Q: The target is an MFS transporter from Gordonia bronchialis, possibly just one domain of it: MIFEPEPDDGPVEVSATYRVAEERHDEFLDAMAAVARSRRRTGARNWRLYRSGDEPDRFVEQFIVSSWSEYRRQHRDRWTSYDHDNVARVLAMTGSGEPDEEHLFTTDVR

The starting binder is a nanobody, numbered sequentially along its chain: QVQLQQSGGGLVQAGGSLRLSCAASGRTSTIFIMGWFRQAPGKEREFVGGISLVTGRTTYADSVRGRFTISRDDAKATVYLQMNSLKPEDTAVYYCATSGFPHAGRREDYYDIWGQGTQVTVSS

This is the structural model for those sequences.
Amino acid sequence: MIFEPEPDDGPVEVSATYRVAEERHDEFLDAMAAVARSRRRTGARNWRLYRSGDEPDRFVEQFIVSSWSEYRRQHRDRWTSYDHDNVARVLAMTGSGEPDEEHLFTTDVR
Amino acid sequence: QVQLQQSGGGLVQAGGSLRLSCAASGRTSTIFIMGWFRQAPGKEREFVGGISLVTGRTTYADSVRGRFTISRDDAKATVYLQMNSLKPEDTAVYYCATSGFPHAGRREDYYDIWGQGTQVTVSS
Repeated sequence: MIFEPEPDDGPVEVSATYRVAEERHDEFLDAMAAVARSRRRTGARNWRLYRSGDEPDRFVEQFIVSSWSEYRRQHRDRWTSYDHDNVARVLAMTGSGEPDEEHLFTTDVR
Repeated sequence: QVQLQQSGGGLVQAGGSLRLSCAASGRTSTIFIMGWFRQAPGKEREFVGGISLVTGRTTYADSVRGRFTISRDDAKATVYLQMNSLKPEDTAVYYCATSGFPHAGRREDYYDIWGQGTQVTVSS
């Protein structure tokens, strides 16, 4: 288990949280389709978007990248202004609270 | 390739104010967040605050909330850190940094490009 990941640590599961007012849900879901394509093109697999049952305006995208260094390199080296603009559109729809991102690595349960 | 030019800083008495600037140049169209960090001698670098260049939302460390304000110049990728009610414990080298990660927040490891730092010294 690593508190500060090493470059080769992975796979990494990434979770990004968004809070979106109800009147913008349809627009948000349309915009997230473009974000999903950007994520998949730059190395993400198993991309999913979830809506919280406990907080109906909260959505979470989750995906897996092969390693910590791959996540950082693909984002830094492979994202274009088009990808930036796709994500920016989604962020412009977020309401209160800060967007948050988590990075999870497998750990042994024994 | 982004370059950061920091300016401002200096010596000020406790209770005083300073304003720091950080201008980003080069390929700035992929920046999501600009943040401020500080490092006092012998201590770890810590988050001070940040601003989304997309939404304008700001975040602050608890230790500076209510005293520091981050703003931006919409015409250029420049952010400011207004520091009011300064205390001796605010003495540090202040760094601005940029992130191409949309959700970088307080996490130092998401910030890709760093300025060289600006000394702020608060005397009692």

How does it sit?

A: Every structure and binding outcome here is predicted, not measured. The binder's CDR1 and CDR2 lie against the target's Trp79 to Leu91 stretch. CDR3 reaches the target's helical Trp68, Arg72, His75 and Arg76, and its strand residues Glu101 and His103.

Q: What does p.Thr55Phe + p.Phe101Tyr + p.Pro102Val do to the interaction? These binder residues touch target Leu91, Arg72 and His75, and Val87, respectively.

A: It loosens the predicted interaction greatly. No reliable pose emerges, so contacts cannot explain why.

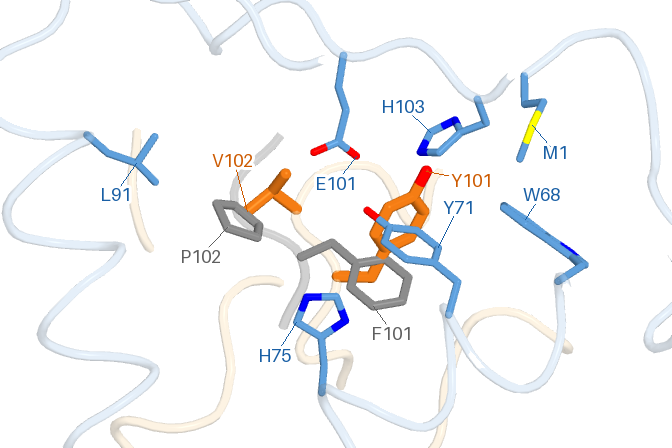
p.Phe101Tyr + p.Pro102Val near target Tyr71 and His75, with old side chains gray, new ones orange and target residues blue. Here and below, any dashes link polar atoms that lie close in one sampled model; the text goes by what most predictions agree on, which may be fewer bonds.

Q: Would p.Thr30Leu + p.Gly100Asn + p.Arg107Phe be a step backward? The originals only graze target Thr80, Ser81, His84, His75 and His103.

A: No, a predicted step forward, and all three enter the incumbent, the best design so far. Leu30 packs against target Thr80 and Phe107 against Met1, while Asn100 stays peripheral. Added hydrophobic contact may help.

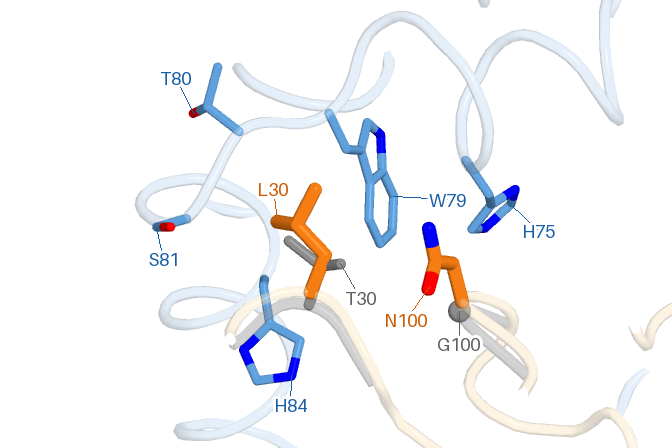
p.Thr30Leu + p.Gly100Asn near target His75 and Thr80.

Q: Suppose p.Ser29Lys + p.Ile33Phe + p.Tyr110Asp were introduced. Ser29 brushes target Ser81 and His84, Ile33 brushes Glu98, and Tyr110 rests on Trp68 and hydrogen-bonds to His103.

A: Binding would probably weaken. Lys29 contacts target Ser81 and His84, and Asp110 pairs with Arg72, but perhaps neither repays the packing lost at Trp68.

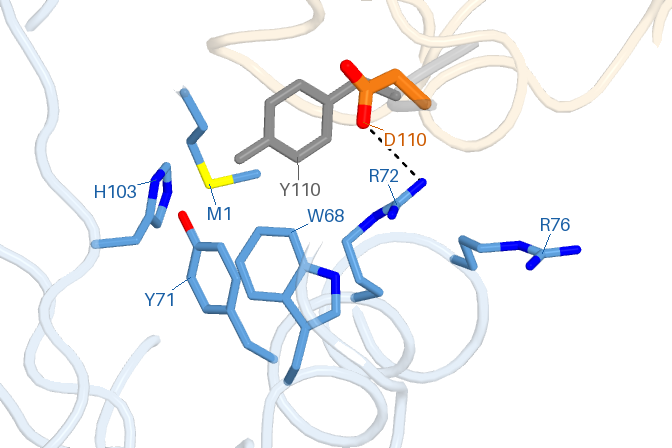
p.Tyr110Asp near target Trp68, Arg72 and His103.

Q: Does p.Ser29Phe + p.Pro102Gly raise, lower or preserve binding? Ser29 skims target Ser81 and His84; Pro102 meets Val87.

A: It lowers predicted binding sharply, leaving no dependable pose. Glycine could make CDR3 too flexible, though either change may be responsible.

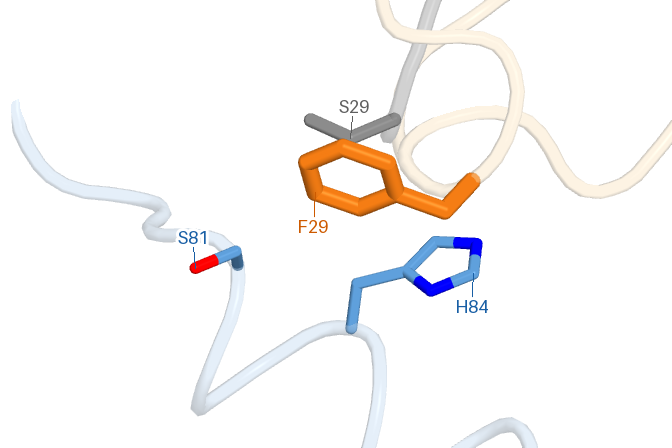
p.Ser29Phe near target Ser81 and His84.

Q: Is binding lost with p.Phe32Leu + p.Tyr110Phe? Phe32 nestles among target Trp79, His84, Val87 and Leu91; Tyr110 contacts Trp68 and His103.

A: Yes, modelled binding declines steeply. Both changes look conservative, but without a convincing pose the cause stays unclear.

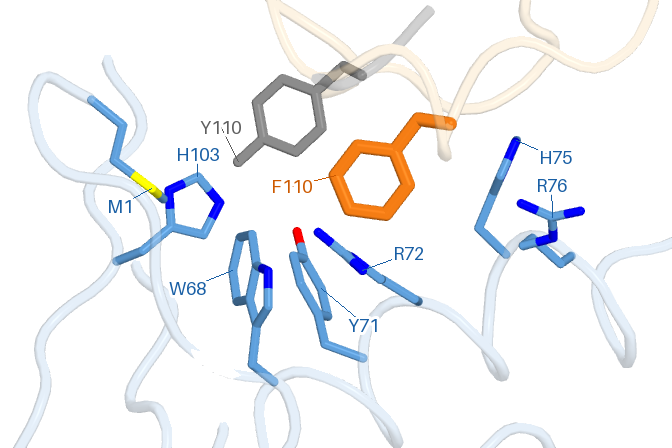
p.Tyr110Phe near target Trp68 and His103.

Q: Which way does binding move with p.Phe101Asp + p.His103Phe? Phe101 lies along target Tyr71, Arg72, His75 and Arg76; the binder's His103 touches Pro99 and Glu101.

A: Upward, by prediction, and both are kept. Asp101 hydrogen-bonds to target Tyr71, and Phe103 extends its packing to Ala16 and Asp100. Together these apparently outweigh Asp101's nearness to the like-charged target Glu101.

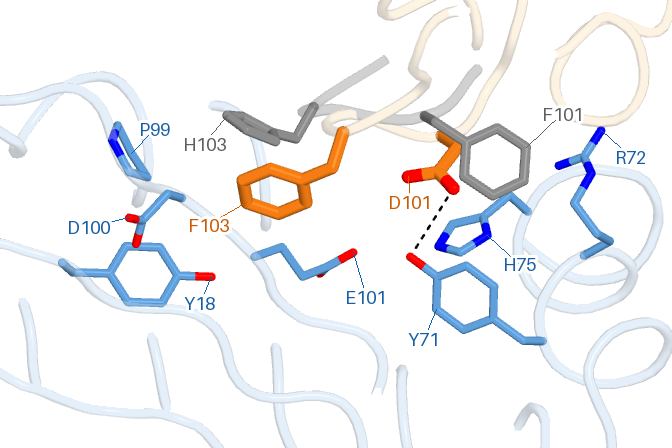
p.His103Phe + p.Phe101Asp near target Tyr71, Pro99 and Glu101.

Q: What does p.Phe103His + p.Tyr110Asp do? Phe103 covers target Ala16 and Pro99 through Glu101; Tyr110 now touches Met1 and Trp68.

A: It loosens the modelled interaction. The restored histidine reaches only target Pro99 and Glu101, Asp110 finds no lasting partner, and Asp101 releases Tyr71. Reduced packing is a plausible cause.

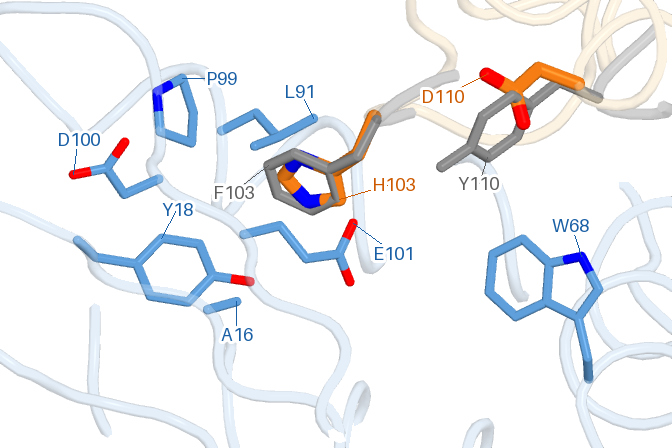
p.Phe103His + p.Tyr110Asp near target Ala16, Trp68 and Glu101.

Q: Would p.Glu108Arg + p.Asp109Ser be a step backward? Glu108 has no stable contact; Asp109 hydrogen-bonds to target Trp68 and, through its backbone, Arg72.

A: No, a computed step forward, and the incumbent takes both. Arg108 forms a salt bridge with target Glu4, while Ser109 retains the old bonds and adds hydrogen bonds to Glu4. Removing two negative charges probably suits this acidic neighbor.

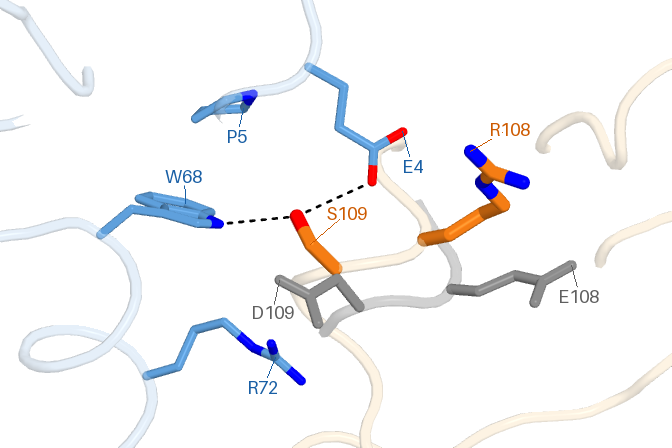
p.Asp109Ser + p.Glu108Arg near target Glu4, Trp68 and Arg72.

Q: Suppose p.Tyr110Arg came alone, with Tyr110 packed on target Trp68 and hydrogen-bonded to His103.

A: Binding would be expected to weaken. Arginine keeps the same partners, so its contacts offer little explanation. A positive charge near target Arg72 may be unwelcome.

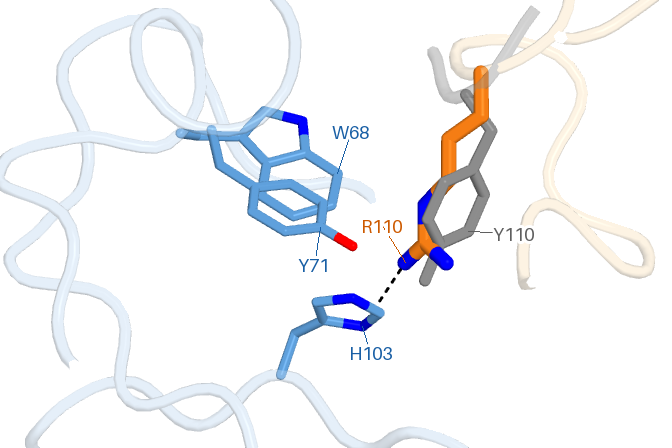
p.Tyr110Arg near target Trp68 and His103.

Q: Does p.Phe32Ile raise, lower or preserve binding? Phe32 touches target Trp79, His84, Val87, Ala88 and Leu91.

A: It lowers predicted binding drastically. Ile32 holds no steady contact, and neighboring Leu30 leaves target Thr80 and Ser81. The patch seems to need a broad ring, which a shorter, branched side chain cannot replace.

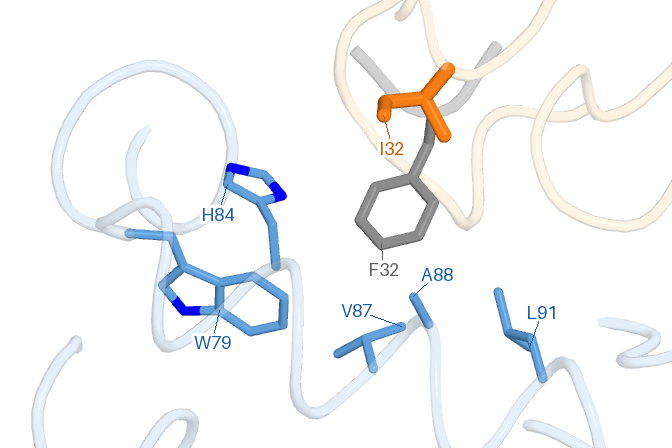
p.Phe32Ile near target Trp79, His84 and Leu91.

Q: Is binding lost with p.Tyr110Leu, given Tyr110's packing on target Trp68 and hydrogen bond to His103?

A: No, the prediction is a gain, and leucine stays. It packs against target Trp68, Tyr71 and Arg72, suggesting that nonpolar fit matters more than the hydrogen bond. The binder's Arg108 loses its salt bridge, but Arg57 gains one with target Glu101.

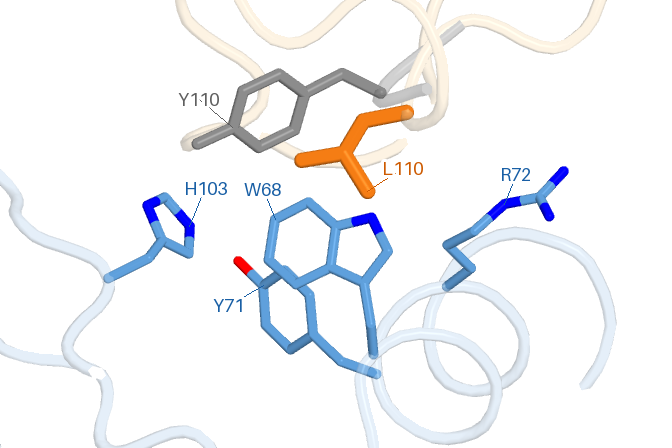
p.Tyr110Leu near target Trp68, Tyr71 and Arg72.

Q: Where does binding go with p.Phe32Leu + p.Phe103Gln + p.Phe107Leu? Phe32 fills the target's Trp79 patch, Phe103 touches Val14, Ala16 and Glu101, and Phe107 spans Ile2, Glu4, Pro5, Trp68 and His103.

A: Downward in the prediction. Leu32 retains only target His84, and Leu107 loses Ile2 and Pro5. Gln103's new hydrogen bonds to target Arg39 and His103 apparently cannot offset the missing rings.

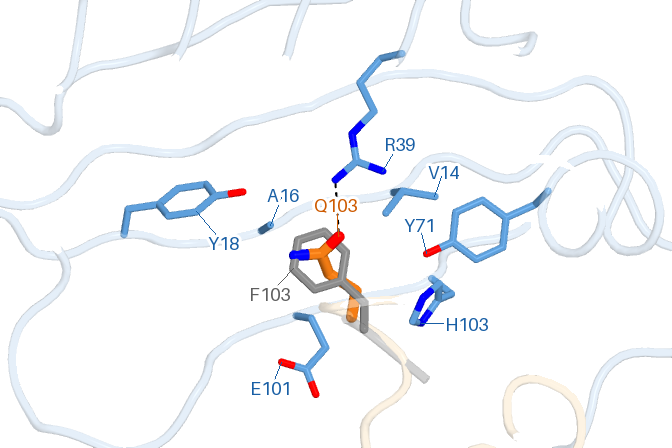
p.Phe103Gln near target Ala16, Arg39 and His103.

Q: What does p.Asp101Phe + p.Arg106Ala do? Asp101 bonds to target Tyr71 and touches His75; Arg106 rests on Ile2.

A: It loosens the computed interaction. Ala106 still touches target Ile2, and Phe101 packs on Tyr71, Arg72 and His75. The lost hydrogen bond may matter, though Arg57's salt bridge also disappears.

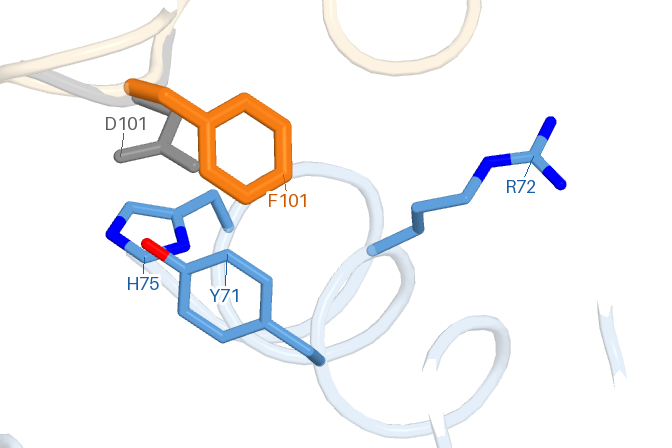
p.Asp101Phe near target Tyr71, Arg72 and His75.

Q: Would p.Ser29Asn + p.Asp101Ser + p.Ser109Ile be a step backward? Ser29's backbone bonds to target His84, Asp101 to Tyr71, and Ser109 to Glu4, Trp68 and Arg72.

A: Yes, predicted binding worsens greatly. Asn29 bonds to target Ser81 instead, Ser101 touches only His75, and Ile109 merely packs on Glu4 and Trp68. Dismantling CDR3's hydrogen bonds is the likely cost.

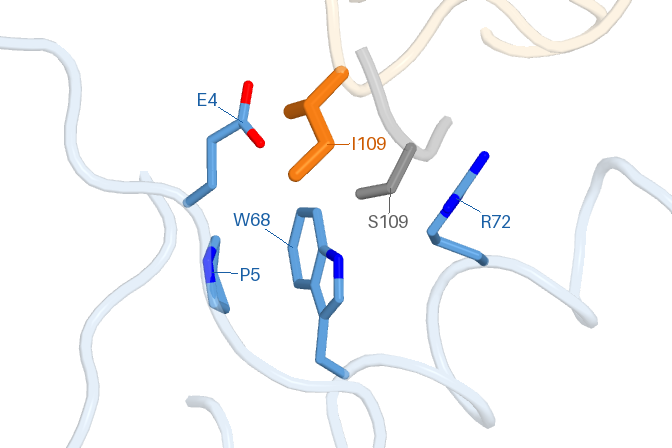
p.Ser109Ile near target Glu4, Trp68 and Arg72.

Q: Suppose p.Asp101Lys + p.Phe107Leu + p.Leu110Val were introduced. Asp101 holds target Tyr71, Phe107 links the N-terminal loop with Trp68 and His103, and Leu110 contacts Trp68, Tyr71 and Arg72.

A: Binding would probably weaken a great deal. Lys101 brings positive charge beside target Arg72, Leu107 loses His103, and Val110 reaches only Trp68. Repulsion and thinner packing may both contribute.

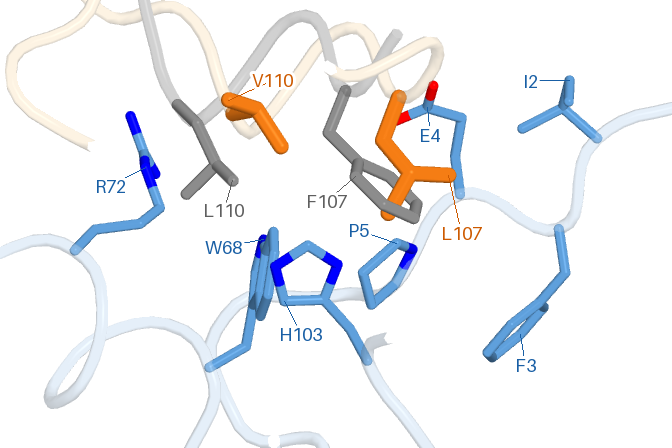
p.Phe107Leu + p.Leu110Val near target Trp68, Arg72 and His103.

Q: Does p.Asp101Ala + p.Phe103Ile + p.Leu110Asp raise, lower or preserve binding? Asp101 touches target Tyr71 and His75, Phe103 touches Val14, Ala16 and Glu101, and Leu110 touches Trp68, Tyr71 and Arg72.

A: It lowers modelled binding severely. Ala101 keeps only target His75, Asp110 only Trp68, and Ile103 trades Val14 and Ala16 for Leu91 and Asp100. Losing Tyr71 from two positions may be costly.

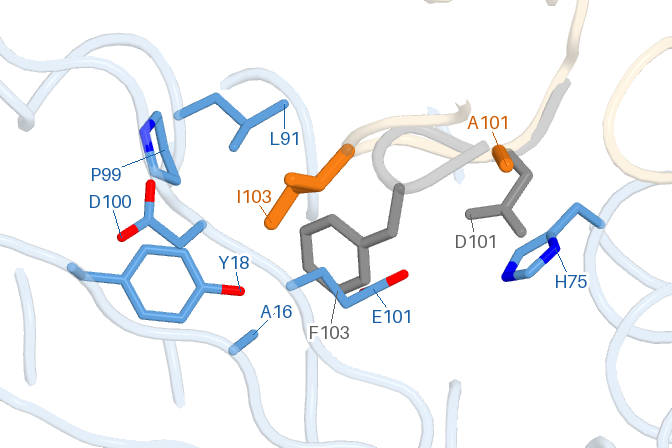
p.Phe103Ile + p.Asp101Ala near target Ala16, His75 and Leu91.

Q: Is binding lost with p.Leu30Phe + p.Phe32Ser + p.Ser109Pro? Leu30 lies on target Thr80, Ser81 and His84, Phe32 fills the Trp79 patch, and Ser109 bonds to Glu4, Trp68 and Arg72.

A: Yes, predicted binding falls steeply. Phe30 keeps leucine's partners, but Ser32 scarcely reaches target His84, and Pro109, unable to donate hydrogen bonds, only touches Pro5. Two anchors seem to go together.

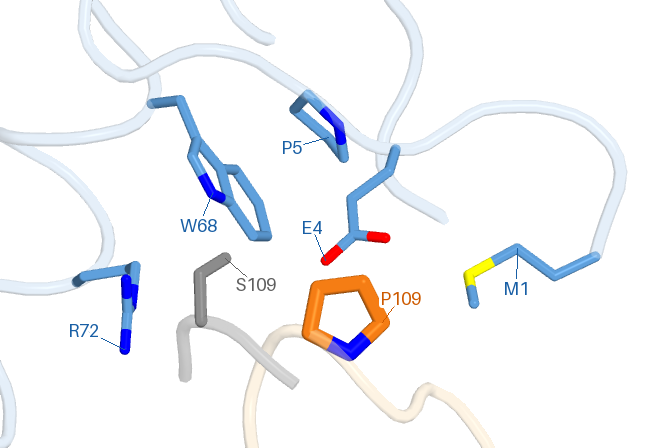
p.Ser109Pro near target Glu4, Pro5 and Trp68.

Q: Which way does binding move with p.Ser29Asn + p.Ser109Arg? Ser29's backbone bonds to target His84, and Ser109 to Glu4, Trp68 and Arg72.

A: Far downward, by prediction. Asn29 makes only glancing contact. Arg109 gains a salt bridge with target Glu4 but loses the Trp68 bond, hinting that a small polar residue fits better.

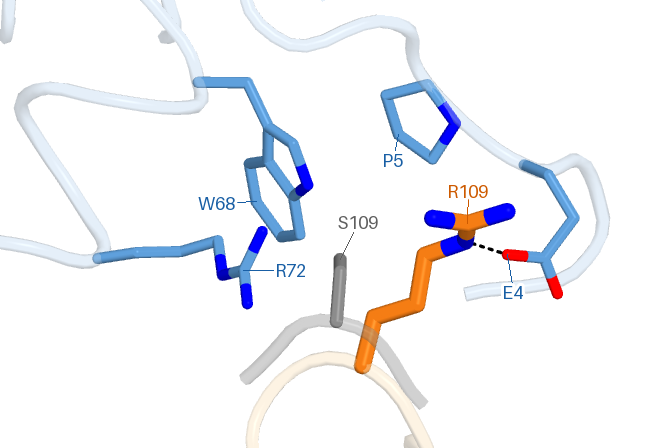
p.Ser109Arg near target Glu4, Trp68 and Arg72.

Q: What does p.Phe32Tyr + p.Phe103Tyr + p.Phe107Arg do? Phe32 occupies the target's Trp79 patch, Phe103 meets Val14, Ala16 and Glu101, and Phe107 spans Ile2, Glu4, Pro5, Trp68 and His103.

A: It loosens the predicted interaction. Both tyrosines keep most packing and add hydrogen bonds, Tyr32 to target His84's backbone and Tyr103 to Tyr18 and Glu61. Arg107 gives up packing on target Glu4, Pro5 and His103, which may outweigh those gains.

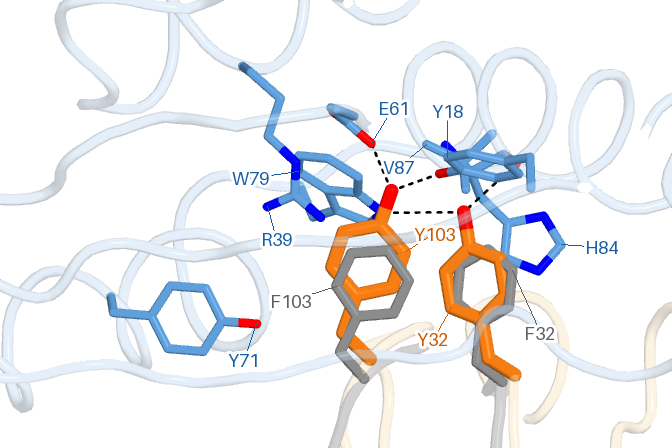
p.Phe103Tyr + p.Phe32Tyr near target Tyr18, Glu61 and His84.

Q: Which design comes out best?

A: The incumbent from the p.Tyr110Leu round, predicted to bind far better than the start, with a confidently modelled interface. It carries p.Thr30Leu + p.Gly100Asn + p.Phe101Asp + p.His103Phe + p.Arg107Phe + p.Glu108Arg + p.Asp109Ser + p.Tyr110Leu.

Its sequence is: QVQLQQSGGGLVQAGGSLRLSCAASGRTSLIFIMGWFRQAPGKEREFVGGISLVTGRTTYADSVRGRFTISRDDAKATVYLQMNSLKPEDTAVYYCATSNDPFAGRFRSLYDIWGQGTQVTVSS

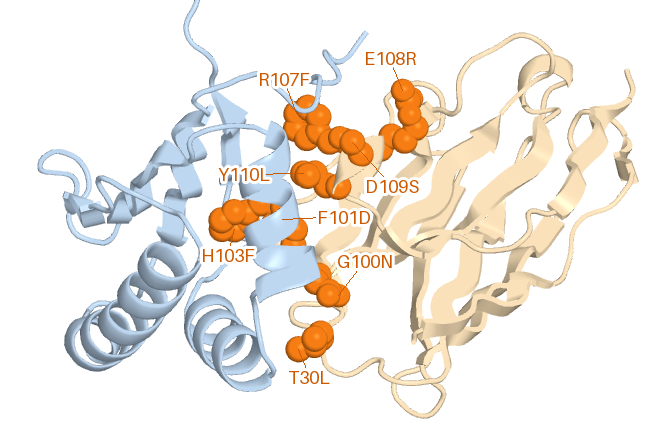
The final complex, target pale blue and binder pale orange, with side chains differing from the start as orange spheres.

Q: What does this target want from a binder?

A: The predictions favor phenylalanine at binder position 32, against the target's Trp79 to Leu91 patch, and leucine at 110, against Trp68, Tyr71 and Arg72. Single changes support both.

Evidence from combined changes favors Leu30 on target Thr80, Phe103 on the strands, and Phe107 between the N-terminal loop and Trp68. It also favors short polar side chains at 101 and 109: aspartate bonding to target Tyr71, and serine to Glu4 and Trp68.

The predictions argue against shrinking the ring at 32, putting charge at 110 or positive charge at 101, and replacing Ser109 with bulk or proline. More tentatively, they favor leaving the binder's Ser29 and Pro102 alone, and not trading broad packing for an extra hydrogen bond or salt bridge.